The target is a DUF3126 family protein from Parvularcula: MSPTELDKLSRFLKARFRSETVTLKAVPGQGAAGVYDESEFLGLLTRDEDEGEISFDFVMRLPAEQDKISAWEISRLQQILAEVFRTEELRVEHRPNKDDSAEVYIGEEFIGVLFLDTEEDETIVSFNMGILDIDLDDAEGSA

The starting design is a 72-residue minibinder: QRRRRRAERRLSLAEKFADSPELQKLLYQLLVEYLKSVSAQASDGDDDEVEEAEEAFRKALEQLQKFRKERR

Folding the sequences together gives this model.
């Protein structure tokens, strides 16, 4: 990632997490970075380019307490993410006919999806938040 | 309407990125190990561990990027 991209992503993520202590630790020469708030690792950020269009994926791995995303699991994940994003406007909503994923909103804005991942003897929930170039431009303009 | 179009793009990206959960898990783990090795290098100066962790991450990231392009 370029220094310019890292700066824009940092400003966007500070706004999204409502935290001025969010930092990015880039992997040199790679399209990837670790996202931290002070000393706490929040997740992996990867750069994707498709037909000249650039986007970013932020993934956060969370502990799973059930083998499906039930109403109880949705309530639990909503509480965790509300603390992470520092807002009571965070909502986790069921996807119709899906017990392995849920949608995440802040107010009326869709921000990402929770997926249930099961591997061997481990089940986790991944939160995937897509970041668009236009999202980075909006954060730049709102300062 | 603009809000709906952004939501559709974000959902599509999230699903594309989640299509490779094993690679995503591997990258997540390798990133943590790389960042730990960079921290340890600052303490004891062992460059070999950082170089190994960075190379492992680079290879996994290339696999993910190839996977994402092939899924187009």
């Amino acid at each position: 990632m370029s220094p310019t991209e890292l700066d824009k992503l940092s400003r966007f993520l500070k706004a999204r997490f409502r935290s001025e202590t969010v930092t990015l630790k880039a992997v040199p020469g790679q399209g990837a970075a670790g996202v931290y708030d002070e000393s706490e690792f929040l997740g992996l950020l990867t750069r994707d380019e498709d037909e000249g269009e650039i986007s970013f994926d932020f993934v956060m791995r969370l502990p799973a307490e059930q083998d499906k995303i039930s109403a109880w699991e949705i309530s639990r994940l909503q509480q965790i993410l509300a603390e992470v994003f520092r807002t009571e406007e965070l909502r986790v909503e069921h996807r119709p006919n899906k017990d392995d994923s849920a949608e995440v909103y802040i107010g009326e804005e869709f921000i990402g999806v929770l997926f249930l991942d099961t591997e061997e003897d481990e089940t986790i929930v991944s939160f995937n938040m897509g970041i668009l170039d236009i999202d980075l431009d909006d954060a730049e303009g709102s300062a | 309407q603009r809000r709906r179009r952004r939501a559709e793009r974000r959902l599509s990206l999230a699903e594309k990125f989640a299509d490779s959960p094993e690679l995503q898990k591997l990258l997540y783990q390798l990133l943590v190990e790389y960042l730990k090795s960079v921290s340890a290098q600052a303490s004891d100066g062992d460059d070999d561990e950082v170089e190994e962790a960075e190379e492992a991450f680079r290879k996994a990231l290339e696999q993910l990027q190839k996977f994402r392009k092939e899924r187009r």

The binder lays three helices across a site made mostly of target strands. Helix 1 covers target Phe110, Val113, Phe115 and Leu132, with its arginines reaching nearby acids. Helix 2 lies over target Phe41, Leu44 and Val59. Helix 3 meets target Val27 and Gln30, while the binder's tail approaches target Asp48, Asp50 and Asp57.

All structures and binding effects here are computed, not measured. Each step mutates the binder and compares it with the baseline, the best design so far.

Our model suggests that Ala7Arg/Tyr28Lys leaves recognition of the target about the same. On helix 2, Tyr28 gives up broad packing around target Phe41, Leu44 and Val59, and Lys28 forms salt bridges with target Asp117 and Glu119 as the pose shifts. Charge pairing may offset the lost packing. Arg7 finds no steady partner, and the baseline stays.

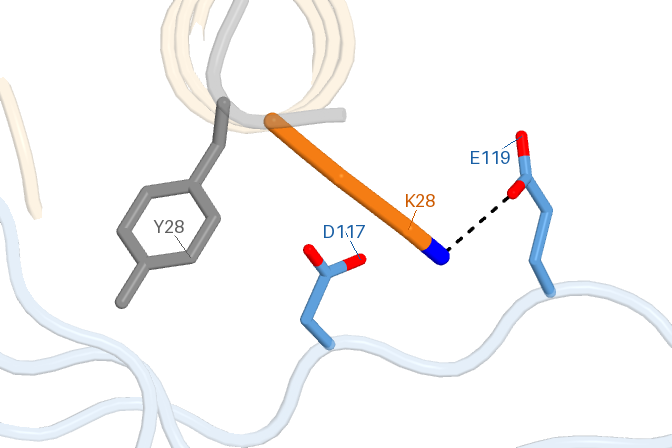
Tyr28Lys near target Asp117 and Glu119, with the old binder overlaid on the new pose, the old side chain gray, the new one orange and target residues blue. Dashes in these pictures mark polar contacts in a single prediction; the text counts only contacts that most of the models share.

The Gln24Asn/Arg58Gln variant is predicted to associate less readily than the baseline. On helix 2, Gln24 only grazes the target around Val59 and Ser126, and the shorter Asn24 makes no lasting contact. On helix 3, Gln58 meets target Gln30 as arginine does. These small differences do not clearly explain the decline.

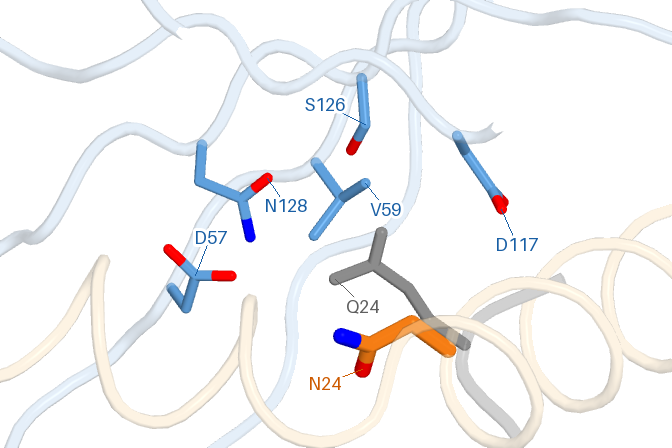
Gln24Asn with target Asp57, Val59, Asp117, Ser126 and Asn128.

After Gln24Arg/Leu31Met, the binder is predicted to bind tighter, and both mutations carry forward. Arg24 turns a glancing contact into packing on target Phe115 and a salt bridge with target Asp117, a natural role for a long, positive side chain. Met31 keeps target Phe41 but trades Gly34 and Leu44 for Val59 and Met60. The pose also shifts, so neither mutation earns sole credit.

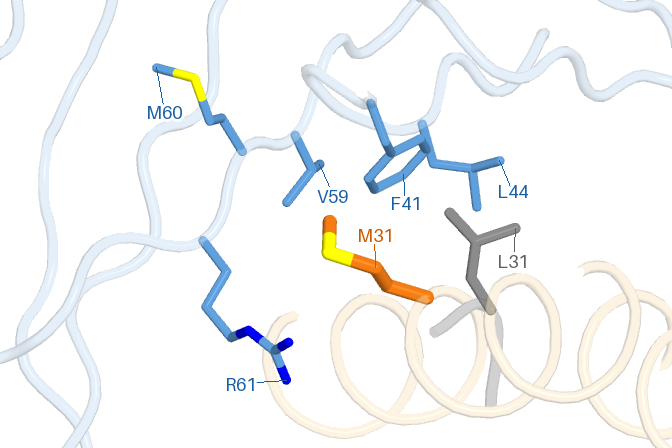
Leu31Met among target Phe41, Leu44, Val59 and Met60, with the old binder overlaid on the new pose.

With Arg2Lys/Arg68Tyr, the modelled grip is worse, so the baseline stands. Lys2 loses arginine's contact with target Ile134. On helix 3, Tyr68 can hydrogen-bond to target Asp57, but Arg68's salt bridges to target Asp48 and Asp57 are gone. A neutral ring probably suits this acidic patch less well.

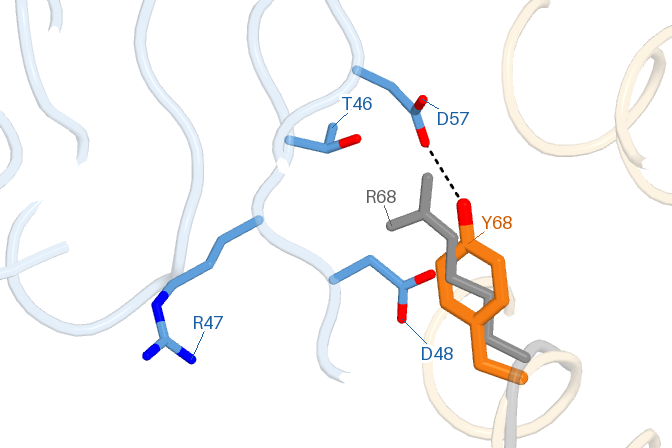
Arg68Tyr beside target Thr46, Arg47, Asp48 and Asp57.

Our model suggests that Leu13Met/Met31Leu enhances recognition, and this variant becomes the baseline. On helix 1, Met13 rests on target Ser55 and Gly130, just as leucine does. The restored Leu31 keeps target Phe41 and Val59 but leaves Met60. Flexible methionine may fit better at position 13, though the contacts show no clear cause.

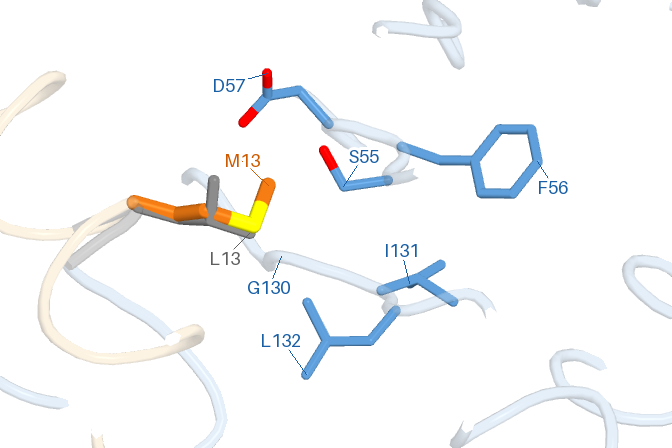
Leu13Met near target Ser55, Asp57, Gly130 and Leu132.

The Leu11Phe/Phe57Met variant is expected to associate about as readily as the baseline and is not kept. Phe11 takes over leucine's contact with target Phe110. On helix 3, Met57 holds target Val27 but loses Ala32. Both positions appear to tolerate some variety in hydrophobic shape.

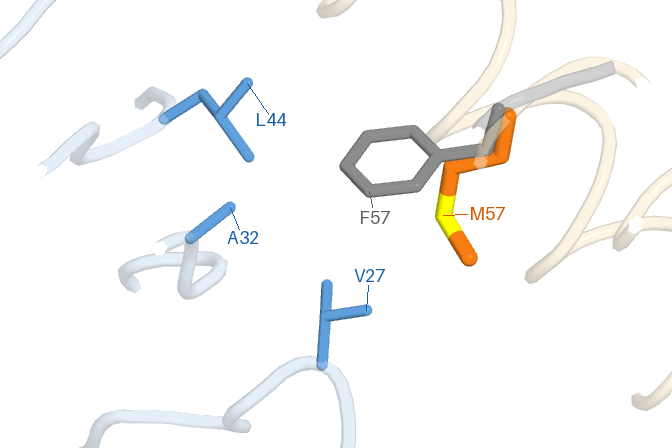
Phe57Met with target Val27, Ala32 and Leu44.

After Val38Leu/Leu64Trp, predicted binding is much looser, and the pair is dropped. Position 38 only brushes target Tyr36 either way. Trp64 keeps leucine's packing on target Thr46 and adds a hydrogen bond, but binder Leu31 and Tyr34 lose target Phe41 and Tyr36, respectively. The added bulk may unsettle helix 2.

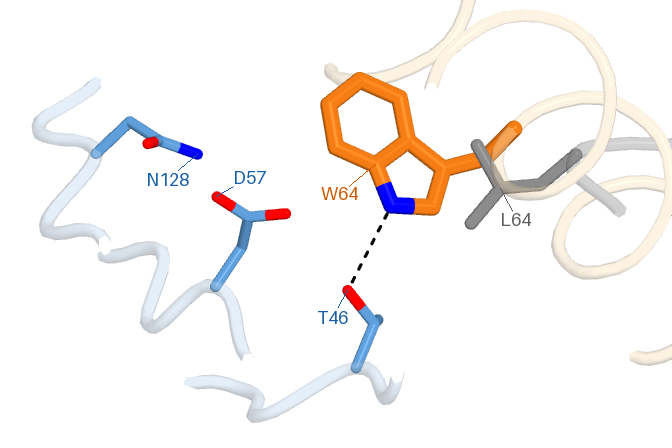
Leu64Trp near target Thr46, Asp57 and Asn128.

With Tyr28Arg/Tyr34Val, the computed grip weakens, leaving the baseline unchanged. Arg28 keeps target Ile124 and adds salt bridges to Asp117 and Glu119. On helix 2, however, Tyr34 spreads over target Val27, Gly34, Tyr36, Phe41 and Leu44 and hydrogen-bonds to Tyr36, whereas Val34 reaches only Phe41. Losing that broad ring plausibly outweighs the new charge pairs.

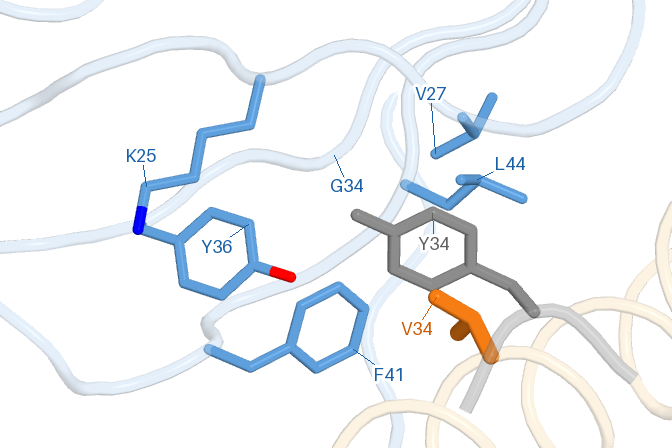
Tyr34Val among target Val27, Gly34, Tyr36, Phe41 and Leu44.

Our model suggests that Arg24Gln/Arg72Gln greatly hinders recognition, so both arginines stay. Gln24 exchanges target Phe115 and Asp117 for a hydrogen bond to Ser126. At the binder's tip, Gln72 loses the salt bridges to target Asp48 and Asp50. The pose shifts, and binder Phe17 leaves target Val113 and Phe115. The lost charges may have been anchoring the binder.

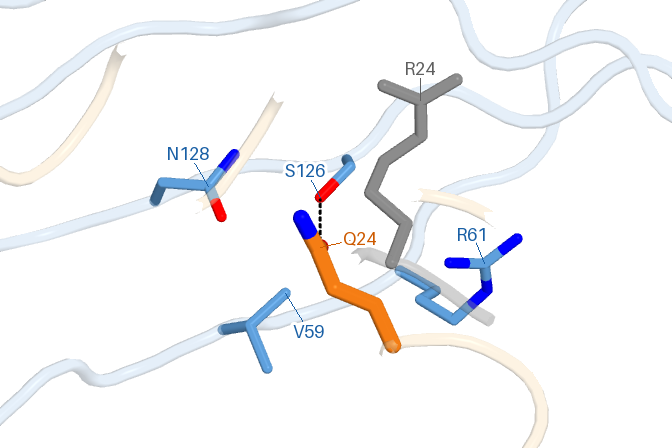
Arg24Gln near target Val59, Arg61, Ser126 and Asn128, with the old binder overlaid on the new pose.

The Ala7Arg/Asp19Gly/Leu31Met variant is predicted to associate more readily, and all three mutations join the baseline. On helix 1, neither Arg7 nor Gly19 holds a steady contact, and Asp19 only skims target Arg95 beforehand. Met31 touches target Phe41 and Val59, as leucine does. The benefit may be indirect: binder Glu15 now pairs with target Arg95, Phe17 reaches target Val59, and Tyr28 hydrogen-bonds to target Arg61.

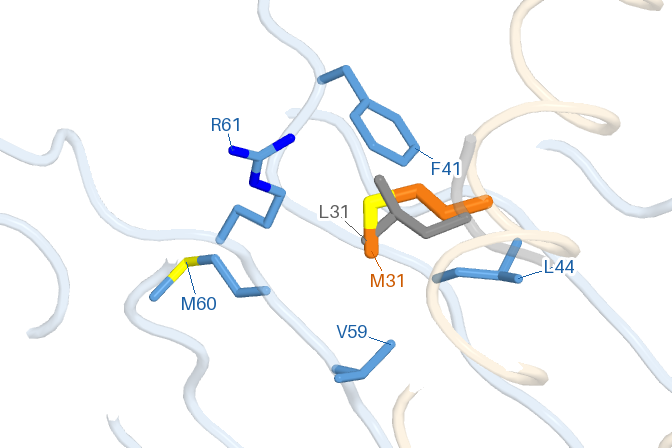
Leu31Met with target Phe41, Leu44, Val59, Met60 and Arg61.

After Ala18Gly/Tyr28Lys, the binder is expected to bind far more loosely, and the baseline holds. Ala18 sits against target Phe115, which Gly18 hardly reaches. Lys28 leaves target Arg61 for Ile124. Since Lys28 appeared earlier without a net penalty, suspicion falls on glycine, which removes a methyl group and tends to destabilize helices.

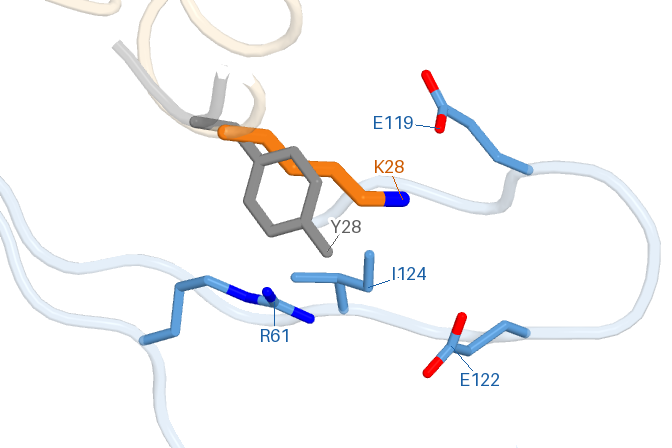
Tyr28Lys near target Arg61, Glu119, Glu122 and Ile124.

With Tyr28Lys/Phe57Tyr, the modelled grip is about the same, so neither is adopted. Lys28 replaces tyrosine's hydrogen bond to target Arg61 with a salt bridge to Glu119, although it sits near Arg61's like charge. Tyr57 keeps target Val27 and Ala32 but loses Gln30. This result adds to the suspicion about Gly18.

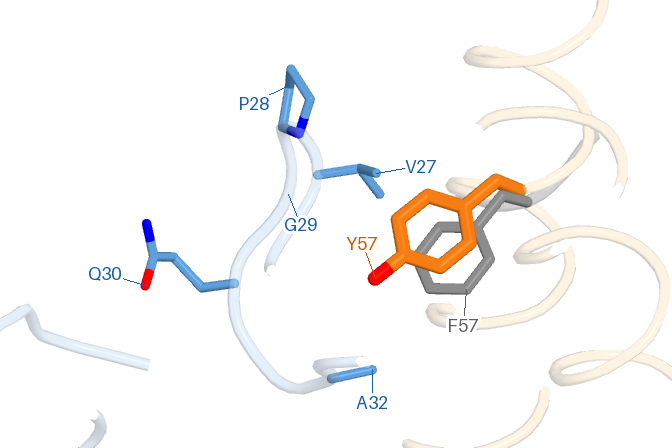
Phe57Tyr beside target Val27, Pro28, Gln30 and Ala32.

Our model suggests that Ala14Tyr/Tyr28Glu/Leu35Ile strongly hinders recognition, and all three are discarded. Tyr14 adds target Phe115 to alanine's contacts with Phe110 and Val113. Glu28 forms a salt bridge with target Arg61, and Ile35 stays on target Phe41. Yet binder Arg10 and Met13 lose target Leu132 and Ser55, respectively, hinting that the large ring props helix 1 away.

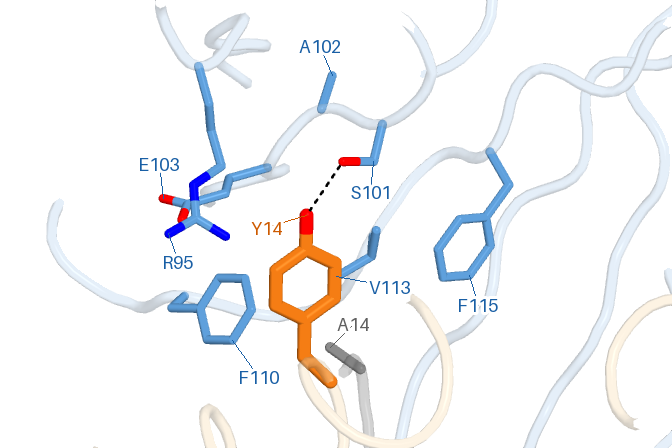
Ala14Tyr near target Arg95, Phe110, Val113 and Phe115.

The Arg24Lys/Arg58Leu variant is predicted to associate much less readily, so the baseline remains. Lys24 still touches target Phe115 but, despite its charge, misses the salt bridge to Asp117. Leu58 rests on target Gln30, which arginine only grazes. Arginine's longer reach and forked tip may matter at position 24, though Leu58 could share the blame.

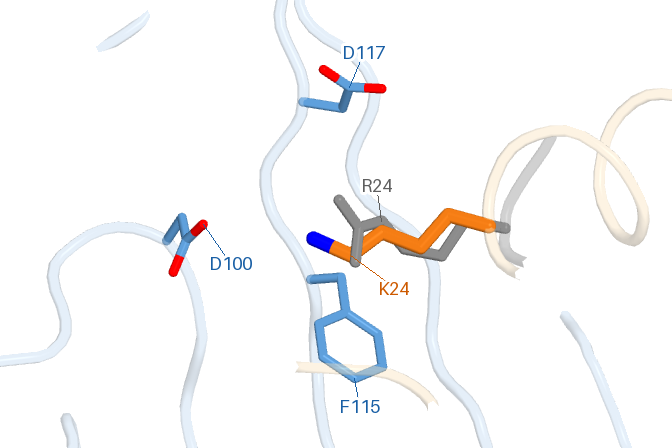
Arg24Lys with target Asp100, Phe115 and Asp117.

After Phe57Tyr/Leu64Val, the binder is expected to bind about as before, and the baseline is retained. Tyr57 again keeps target Val27 and Ala32 while losing Gln30. The shorter Val64 no longer reaches target Thr46, suggesting that this contact is dispensable.

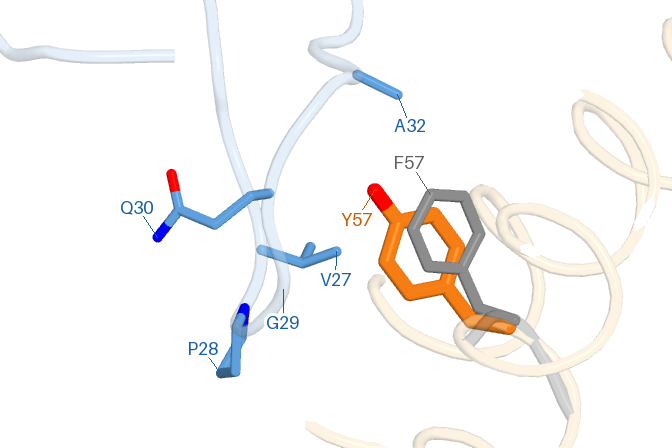
Phe57Tyr with target Val27, Gly29, Gln30 and Ala32.

With Ala18Asp/Leu30Ile/Leu61Val, the computed grip is far worse, and none is kept. Asp18 gains a salt bridge to target Arg95 but abandons Phe115. Ile30 stays on target Leu44, while Val61 nearly loses target Gln30. As with Gly18, giving up alanine's small, helix-friendly contact may be costly.

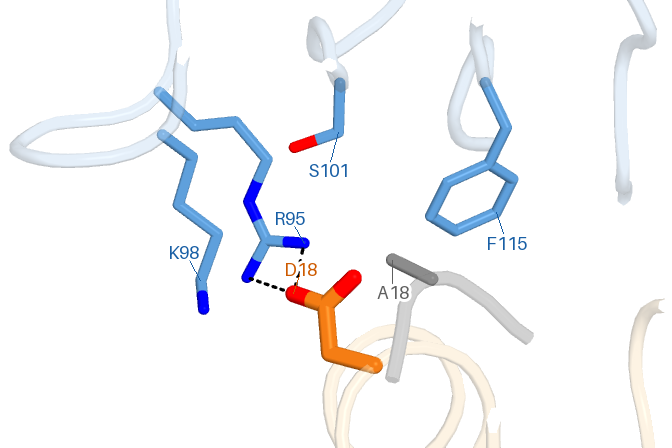
Ala18Asp near target Arg95, Lys98, Ser101 and Phe115.

Our model suggests that Phe57Tyr/Arg68Tyr hinders recognition, so the baseline stays. Tyr57 now touches only target Val27. Tyr68 remains against target Asp48 but loses arginine's hydrogen bond to Thr46 and salt bridge to Asp57. Tyr57 has been tolerated in other pairings, while both Tyr68 variants decline, pointing toward the missing arginine.

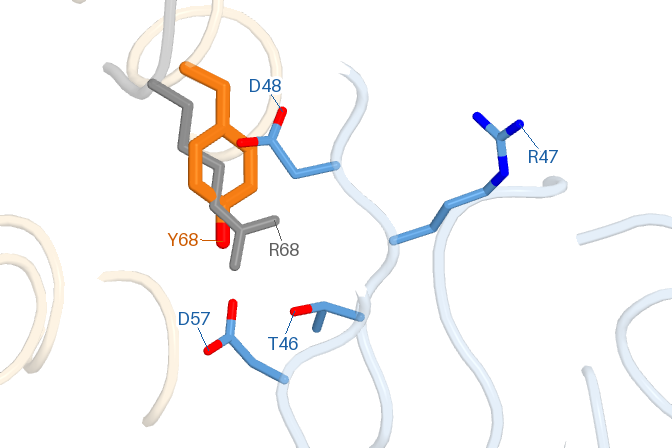
Arg68Tyr with target Thr46, Arg47, Asp48 and Asp57.

The best design overall carries Ala7Arg/Leu13Met/Asp19Gly/Gln24Arg/Leu31Met and is predicted to bind far better than the start, with a confidently modelled interface. Its sequence is: QRRRRRRERRLSMAEKFAGSPELRKLLYQLMVEYLKSVSAQASDGDDDEVEEAEEAFRKALEQLQKFRKERR

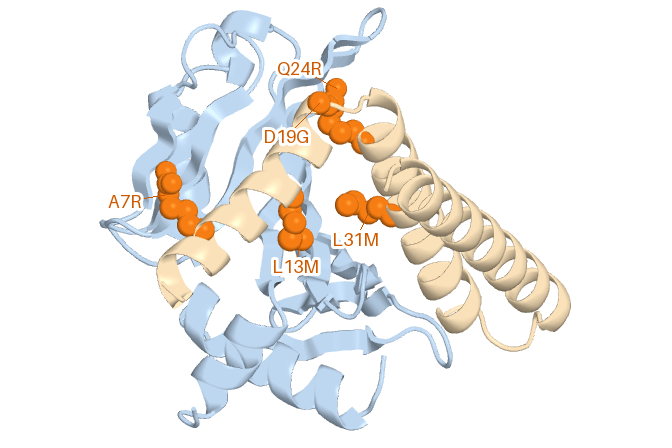
The final complex, with the target pale blue, the binder pale orange and side chains that differ from the start as orange spheres.

For this target, the predictions favor a hydrophobic center bordered by arginines. Binder Arg24 spans target Phe115 and Asp117, while Arg68 and Arg72 serve target Asp48, Asp50 and Asp57. Binder Arg6, Arg9 and Arg10 pair with the acids around target Leu132, although they were never varied.

In the center, the favored arrangement has alanine at binder positions 14 and 18, alongside Met13 and Phe17, and a broad ring at 34 over target Tyr36, Phe41 and Leu44. Position 31 takes leucine or methionine against target Phe41 and Val59. Positions 11 and 57 appear to accept other large hydrophobic or aromatic residues, and 28 can accept lysine.

The predictions argue against replacing Arg24, Arg68 or Arg72, adding bulk at 14 or 64, shrinking Tyr34, or putting glycine or aspartate at 18. Because the mutations came in groups, each of these preferences remains an inference.